Changing a minibinder against a HAMP domain-containing protein

The target is a HAMP domain-containing protein.

Target sequence: MAANLTNQVRSIAEVTKAVALGDLSKKIEVESGGEILELKTIVNGMVDQLRIFASEVTRVSKEVGTEGKLGGQAMVEGVAGTWLDLTDNVNIMAANLTNQVRSIAEVTKAVALGDLSKKIEVESGGEILDLKNIVNNMK

Starting binder: MSASERRRRARRRALNRFLADADDAEEGIAENEEYYGELGDPEGERRENRALLRILIRSLRAFLRALLA

In silico complex, binder last:
Amino acid sequence: MAANLTNQVRSIAEVTKAVALGDLSKKIEVESGGEILELKTIVNGMVDQLRIFASEVTRVSKEVGTEGKLGGQAMVEGVAGTWLDLTDNVNIMAANLTNQVRSIAEVTKAVALGDLSKKIEVESGGEILDLKNIVNNMK
Amino acid sequence: MSASERRRRARRRALNRFLADADDAEEGIAENEEYYGELGDPEGERRENRALLRILIRSLRAFLRALLA
């Protein structure tokens, strides 16, 4: 005999509430069909999409912050709205840092080859601005 | 009010609506079982339960849109 319909609705509501509180560790496991299967599919799909988003943010943060890789971008398909905004913000920050480091490397390489006419022109801030000023003053 | 604050409010409203619809569905499913059981009308019970679940699906989809917006 299938689980009581009210228990199935309660299970779906409990997982949905957990997702809203940031707990992505739960899936709906109840045996289901018809409209309950539709509800289960929506909720479990939501959990999967949010896990993919979290994994991509973690990967980009690691590639930029820990490994120093330039040009990394979060690639999350099916992301919309607020989650898409967060992904874009991470990608914009990574691209800005990448551009600043590449510009500094270009001028530094030119100085090493004896071309003292070049300056680092990109807008930069924080520790990168300090490095920009040091390189530009080497001339 | 900032766009980020509007989104958080919309998300909270959509979640609360879904949870309220789930509570209503639980109560309505129990009431339908009693009412249509006494009538001997299982098709009526199934039809009415289906209607409650469609309301819940609609509010769940609205919550998903608010979460991913």

All structures and binding outcomes here are computed predictions, and none has been measured.

1. With arginine in place of the binder's Ala51, predicted affinity is much higher. Neither side chain makes a lasting contact with the target from this spot on helix 2. The binder's Leu19 does gain a contact with the target's Lys17, but the contacts don't explain so large an effect. This variant becomes the incumbent, the design on which further changes are made.

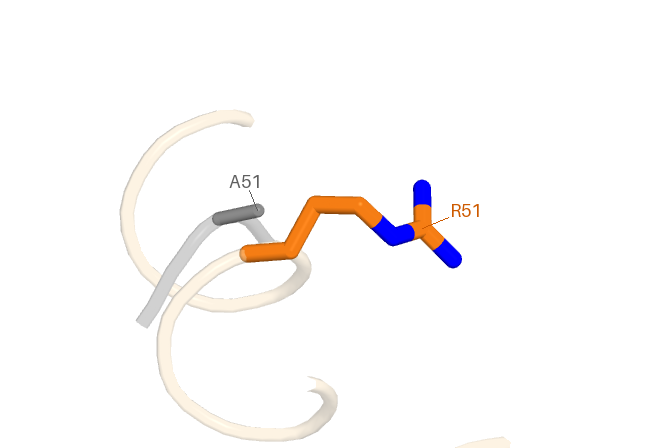
Arginine in place of Ala51, with no target residue near enough to draw; close-ups show old side chains in gray, new ones in orange and target residues in blue. In every panel, a dashed line is a polar contact in that particular model; the description keeps to bonds found in a majority of the models.

2. Valine in place of both Leu15 and Leu67 gives a much poorer predicted binder. In the incumbent, Leu15 on helix 1 rests against the target's Ala20, and Leu67 on helix 2 against its Met46. The variant cannot be placed reliably on the target. Valine is shorter and less suited to helices, which may matter, but the two changes can't be judged separately.

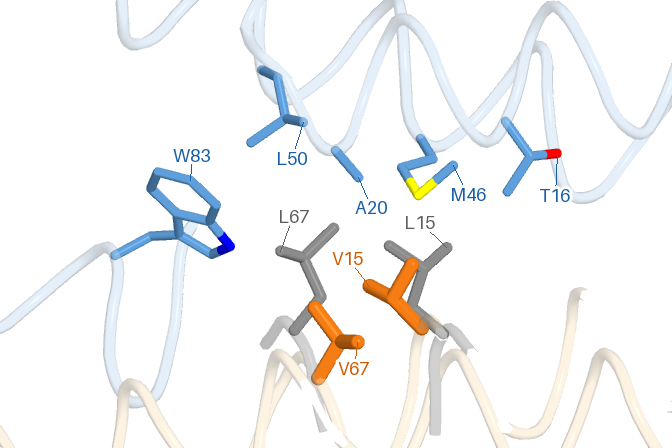
Valine in place of Leu15 and Leu67, overlaid on the earlier pose, near target Thr16, Ala20, Met46 and Leu50.

3. Serine in place of Leu53 lowers predicted affinity sharply. This helix 2 leucine lies against the target's Glu35 and Ile36, and with serine no convincing bound arrangement emerges. A small polar side chain probably leaves that surface poorly covered.

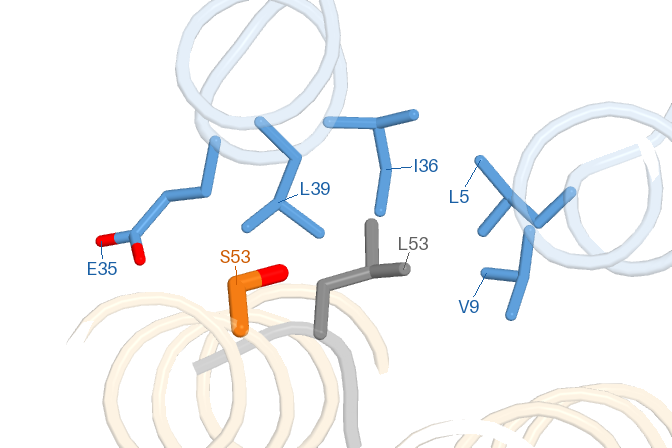
Serine in place of Leu53, near target Glu35, Ile36 and Leu39.

4. Leucine in place of Arg54 makes for much lower predicted affinity. Arg54, on helix 2, leans on the target's Glu35 and forms a salt bridge with it, while the variant's binding mode is uncertain. Leucine cannot pair with a carboxylate, so this incumbent may depend on positive charge there.

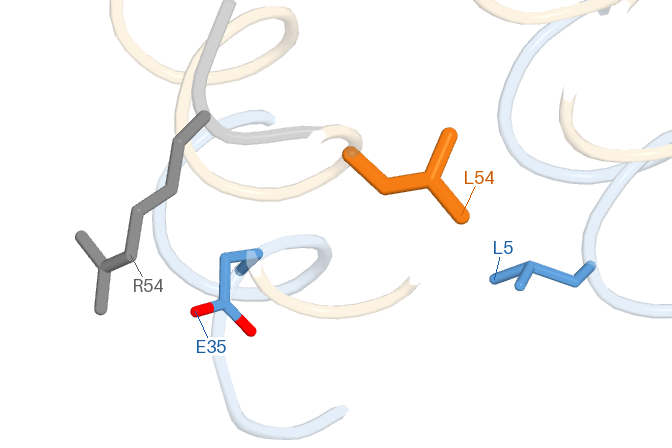
Leucine in place of Arg54, overlaid on the earlier pose, with target Leu5 and Glu35.

5. Phenylalanine in place of Leu67 yields a poorer predicted binder. The ring keeps leucine's contact with the target's Met46 and also reaches its Ala20 and Leu50, but the binder's Ala69 loses a backbone hydrogen bond to target Thr82. The added bulk may shift the end of helix 2, costing more than the new packing returns.

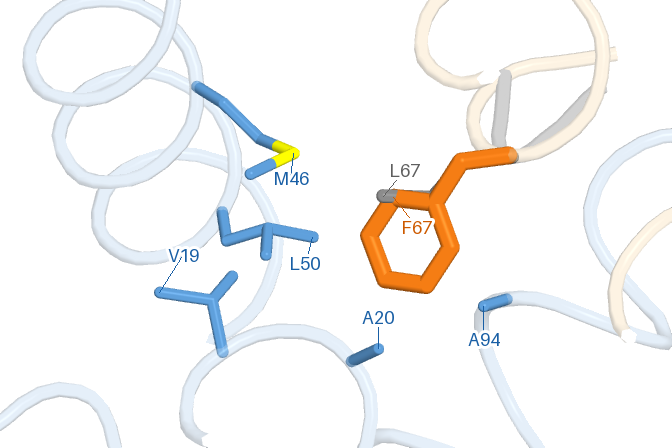
Phenylalanine in place of Leu67, with the old binder overlaid on the new pose, near target Ala20, Met46 and Leu50.

6. This round puts aspartate in place of Glu26 and alanine in place of Leu60, and predicted affinity is far lower. In the incumbent, Glu26 on helix 1 touches the target's Thr6 and Val9 and pairs with its Arg10. Leu60 on helix 2 covers the target's Leu39, Ile42 and Val43. The variant has no trustworthy pose. Uncovering that hydrophobic patch is a plausible cause, though the shorter acid could contribute.

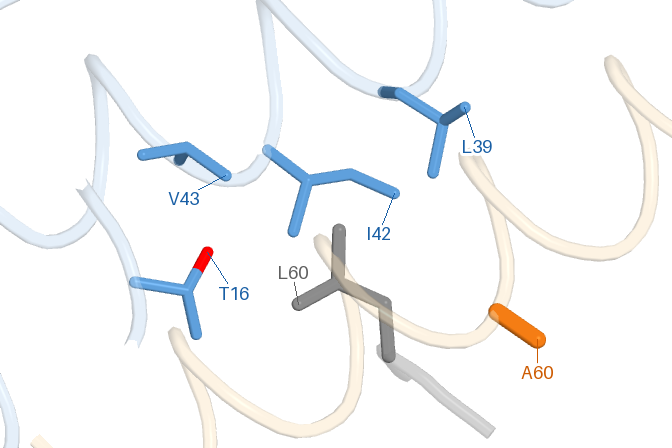
Alanine in place of Leu60, overlaid on the earlier pose, facing target Leu39, Ile42 and Val43.

7. Arginine in place of Ile57 produces a better predicted binder. The isoleucine, on helix 2, sits against the target's Glu35, Glu38 and Leu39, a largely acidic setting for a hydrocarbon. Arginine still packs against Glu38 and Leu39 and adds salt bridges to both glutamates, which likely outweighs the binder's Arg50 losing its packing against Glu35. This is the new incumbent.

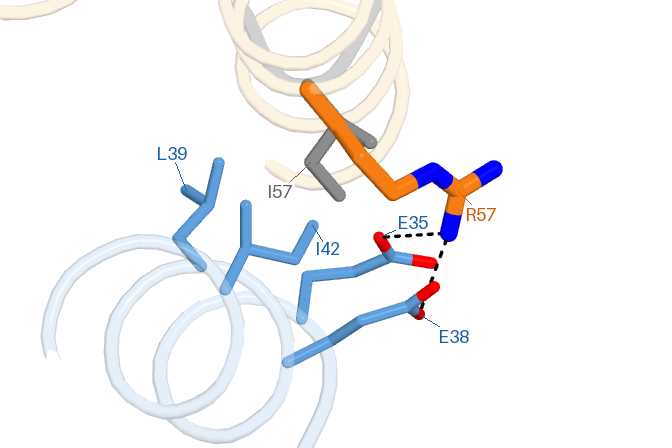
Arginine in place of Ile57, with target Glu35, Glu38, Leu39 and Ile42.

8. Lysine in place of Glu26 leaves predicted affinity about the same. The salt bridge to the target's Arg10 goes, but lysine lies along target Thr6, Val9 and Arg10, while the binder's Ile29 lets go of Thr6. Tolerance of a charge reversal suggests that this bridge adds little. The incumbent stays.

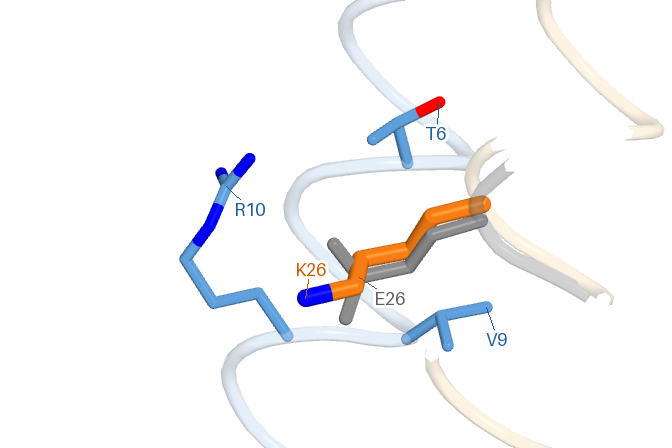
Lysine in place of Glu26, with target Thr6, Val9 and Arg10.

9. With arginine in place of Ser4, the design is about as good a predicted binder as before. Neither residue, near the start of helix 1, holds a contact with the target, which fits the outcome. The change is not adopted in this round.

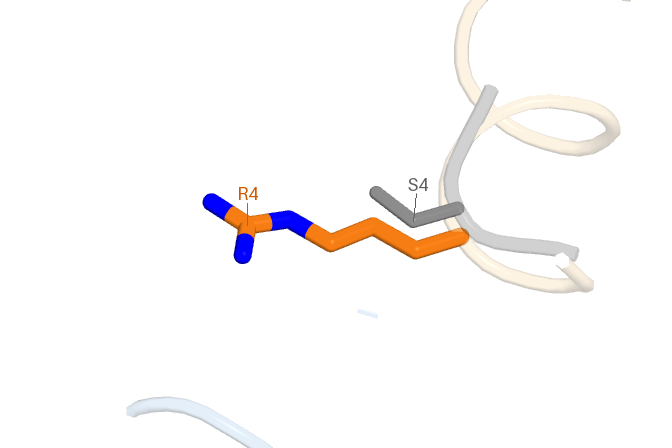
Arginine in place of Ser4, with no target residue close enough to show.

10. Glutamate in place of Ala25 and threonine in place of Arg50 together give much lower predicted affinity. In the incumbent, Ala25 only grazes the target's Val9, and Arg50 its Glu35. The variant finds no dependable placement, which such light contacts hardly explain. A charge beside valine or the loss of a cation near the target's acids could each hurt, but neither is tested alone.

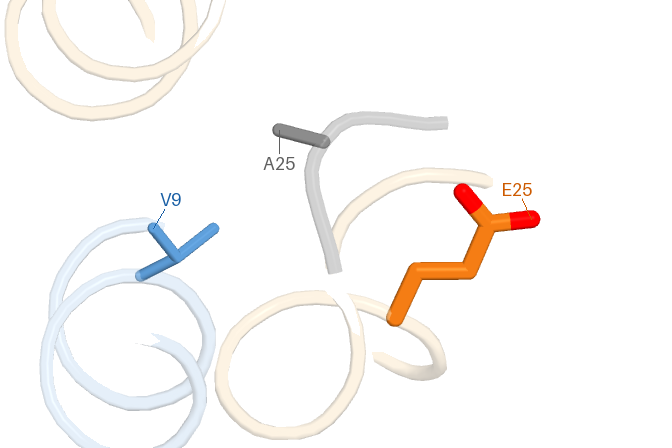
Glutamate in place of Ala25, overlaid on the earlier pose, beside target Val9.

11. Arginine in place of both Ser4 and Leu64 raises predicted affinity. Arg4 still has no lasting target contact, and it made no real difference alone in round 9, so Arg64 is the likelier cause. Where leucine meets only the target's Met46, arginine also reaches its Ile42, presumably using its long aliphatic stem. The end of helix 2 rearranges too: Leu68 trades target Trp83 for Gln49, Leu67 leaves target Met46, and Ala69 loses its backbone hydrogen bond to target Thr82. Both changes pass into the new incumbent.

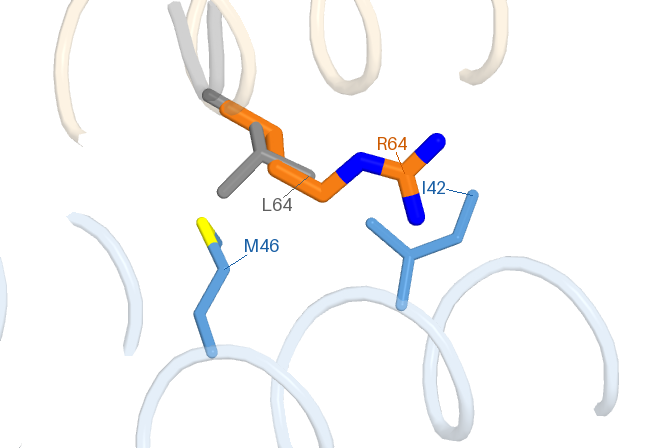
Arginine in place of Leu64, with target Ile42 and Met46.

12. Lysine in place of Glu26, now on this incumbent, has little effect on predicted affinity. Again it lies along the target's Thr6, Val9 and Arg10, and the binder's Ile29 loses touch with Thr6. The salt bridge gives way to like charges close together, and even that appears tolerable. Glu26 stays.

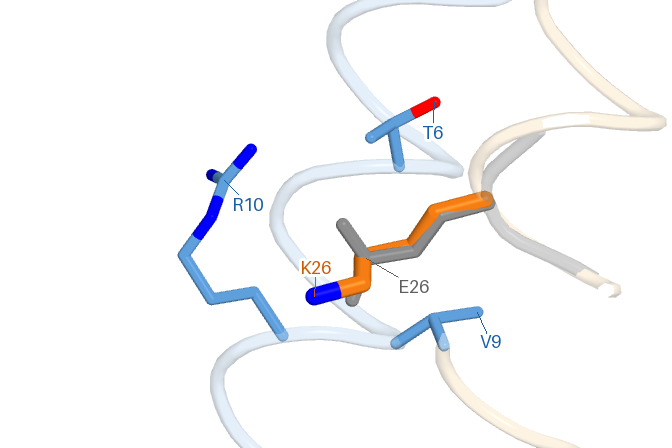
Lysine in place of Glu26, beside target Thr6, Val9 and Arg10.

13. With isoleucine in place of Glu26 and leucine in place of Arg61, predicted affinity holds roughly level. Ile26 touches the target's Thr6, Val9 and Arg10 without a salt bridge, and Leu61 keeps arginine's contact with target Ile42. Elsewhere, the binder's Arg50 regains target Glu35 and its Arg64 loses Ile42. Preserved packing may be enough at both sites, but neither change is kept.

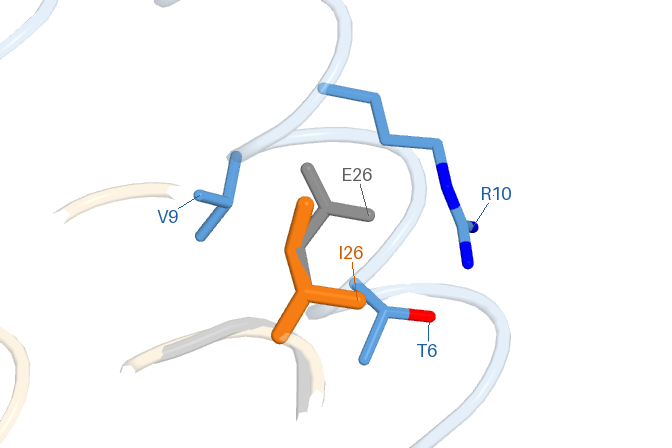
Isoleucine in place of Glu26, with target Thr6, Val9 and Arg10.

14. Phenylalanine in place of Leu53 makes neither a better nor a poorer predicted binder. The ring retains the target's Glu35 and Ile36 and adds its Leu5. Meanwhile the binder's Asn49 loses Leu5, and salt bridges from its Arg7 to target Asp85 and its Arg54 to target Glu35 disappear. Gains and losses may cancel, and the incumbent stands.

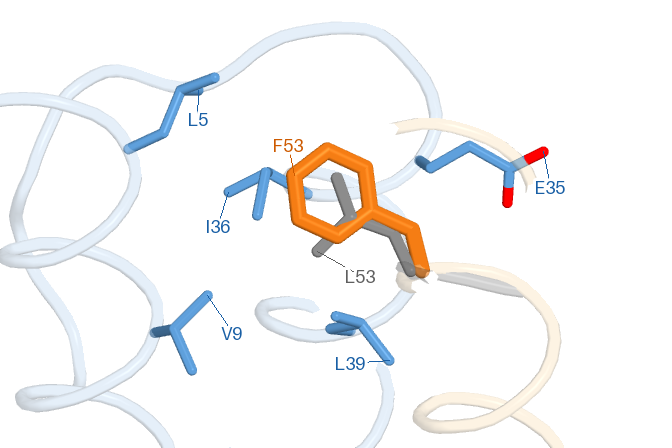
Phenylalanine in place of Leu53, near target Leu5, Glu35 and Ile36.

15. Valine in place of Leu53 leaves predicted affinity essentially unchanged. Like leucine, it contacts the target's Glu35 and Ile36. Taken with serine and phenylalanine, this suggests that hydrophobic character matters more here than exact size. Leucine is retained.

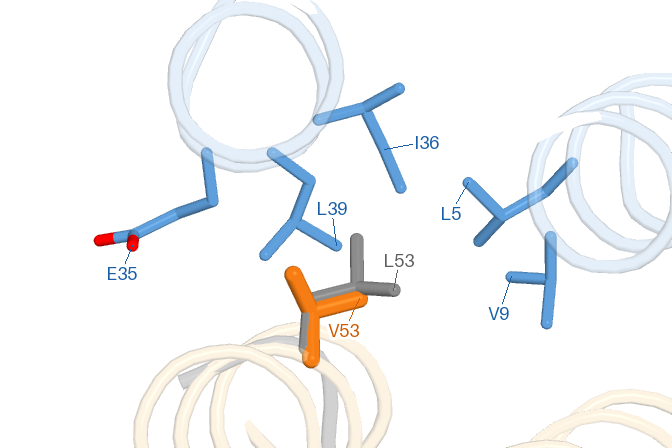
Valine in place of Leu53, near target Glu35, Ile36 and Leu39.

16. Tyrosine in place of Ala22 gives a comparable predicted binder. The helix 1 alanine only brushes the target's Val9 and Ala13, whereas tyrosine settles against both and against its Arg10. However, the binder's Glu26 shifts its packing from Val9 and Arg10 to target Thr6, which the binder's Ile29 loses. The ring seems mostly to redistribute contacts, and it is not carried forward.

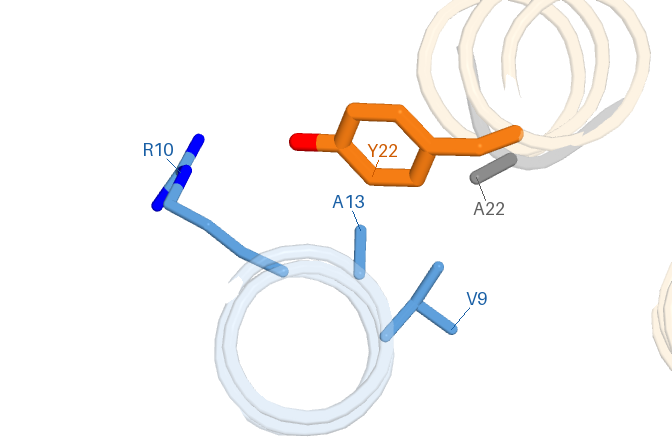
Tyrosine in place of Ala22, with target Val9, Arg10 and Ala13.

17. With valine in place of Glu26, predicted affinity hardly moves. Valine touches the target's Thr6, Val9 and Arg10 without glutamate's salt bridge, another sign that the charge pair is dispensable. The incumbent is unchanged.

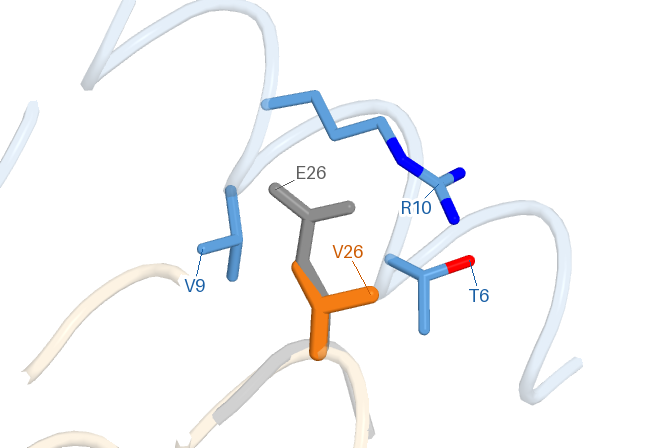
Valine in place of Glu26, with target Thr6, Val9 and Arg10.

18. Isoleucine in place of Arg54 keeps predicted affinity about where it is. Isoleucine still rests on the target's Glu35, and the binder's Arg50 takes over the lost salt bridge. Leucine here was very costly in round 4, but that design lacked Arg57, which now also pairs with Glu35. Neighbouring arginines may therefore cover the loss, although the two rounds differ in both side chain and background. Arg54 stays.

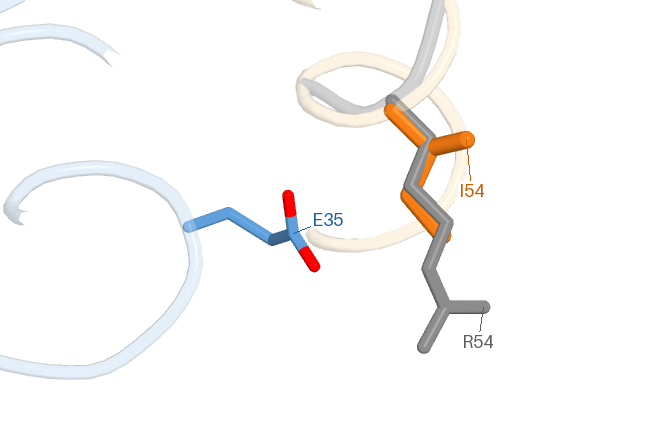
Isoleucine in place of Arg54, beside target Glu35.

The best design overall is the incumbent from round 11, a much better predicted binder than the start, with arginine in place of Ser4, Ala51, Ile57 and Leu64.

Final binder: MSARERRRRARRRALNRFLADADDAEEGIAENEEYYGELGDPEGERRENRRLLRILRRSLRAFRRALLA

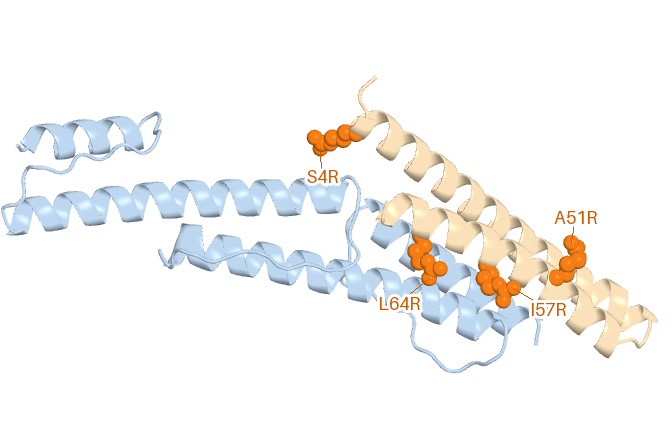
The final complex, with the target pale blue, the binder pale orange and side chains that differ from the start as orange spheres.

Against this target, the predictions favor a hydrophobic face bordered by positive charge. Binder position 53 suits a nonpolar side chain against the target's Glu35 and Ile36, and Leu60 covers the target's Leu39, Ile42 and Val43. The binder's Leu15, Phe18 and Phe63 extend that face over target Ala13, Thr16, Ala20 and Met46, though the phenylalanines are never varied. Arginine is favored at binder position 57, between the target's Glu35 and Glu38, and probably at 64, across its Ile42 and Met46. Arginine at 51 brings a large predicted gain with no direct contact to explain it, while position 26 accepts glutamate, lysine or valine about equally.

The predictions argue against serine at binder position 53, phenylalanine at 67, and removing Arg54 when too little positive charge remains near the target's Glu35. Three paired changes are also best avoided, though the cost within each pair is unresolved: valines at 15 and 67, aspartate at 26 with alanine at 60, and glutamate at 25 with threonine at 50.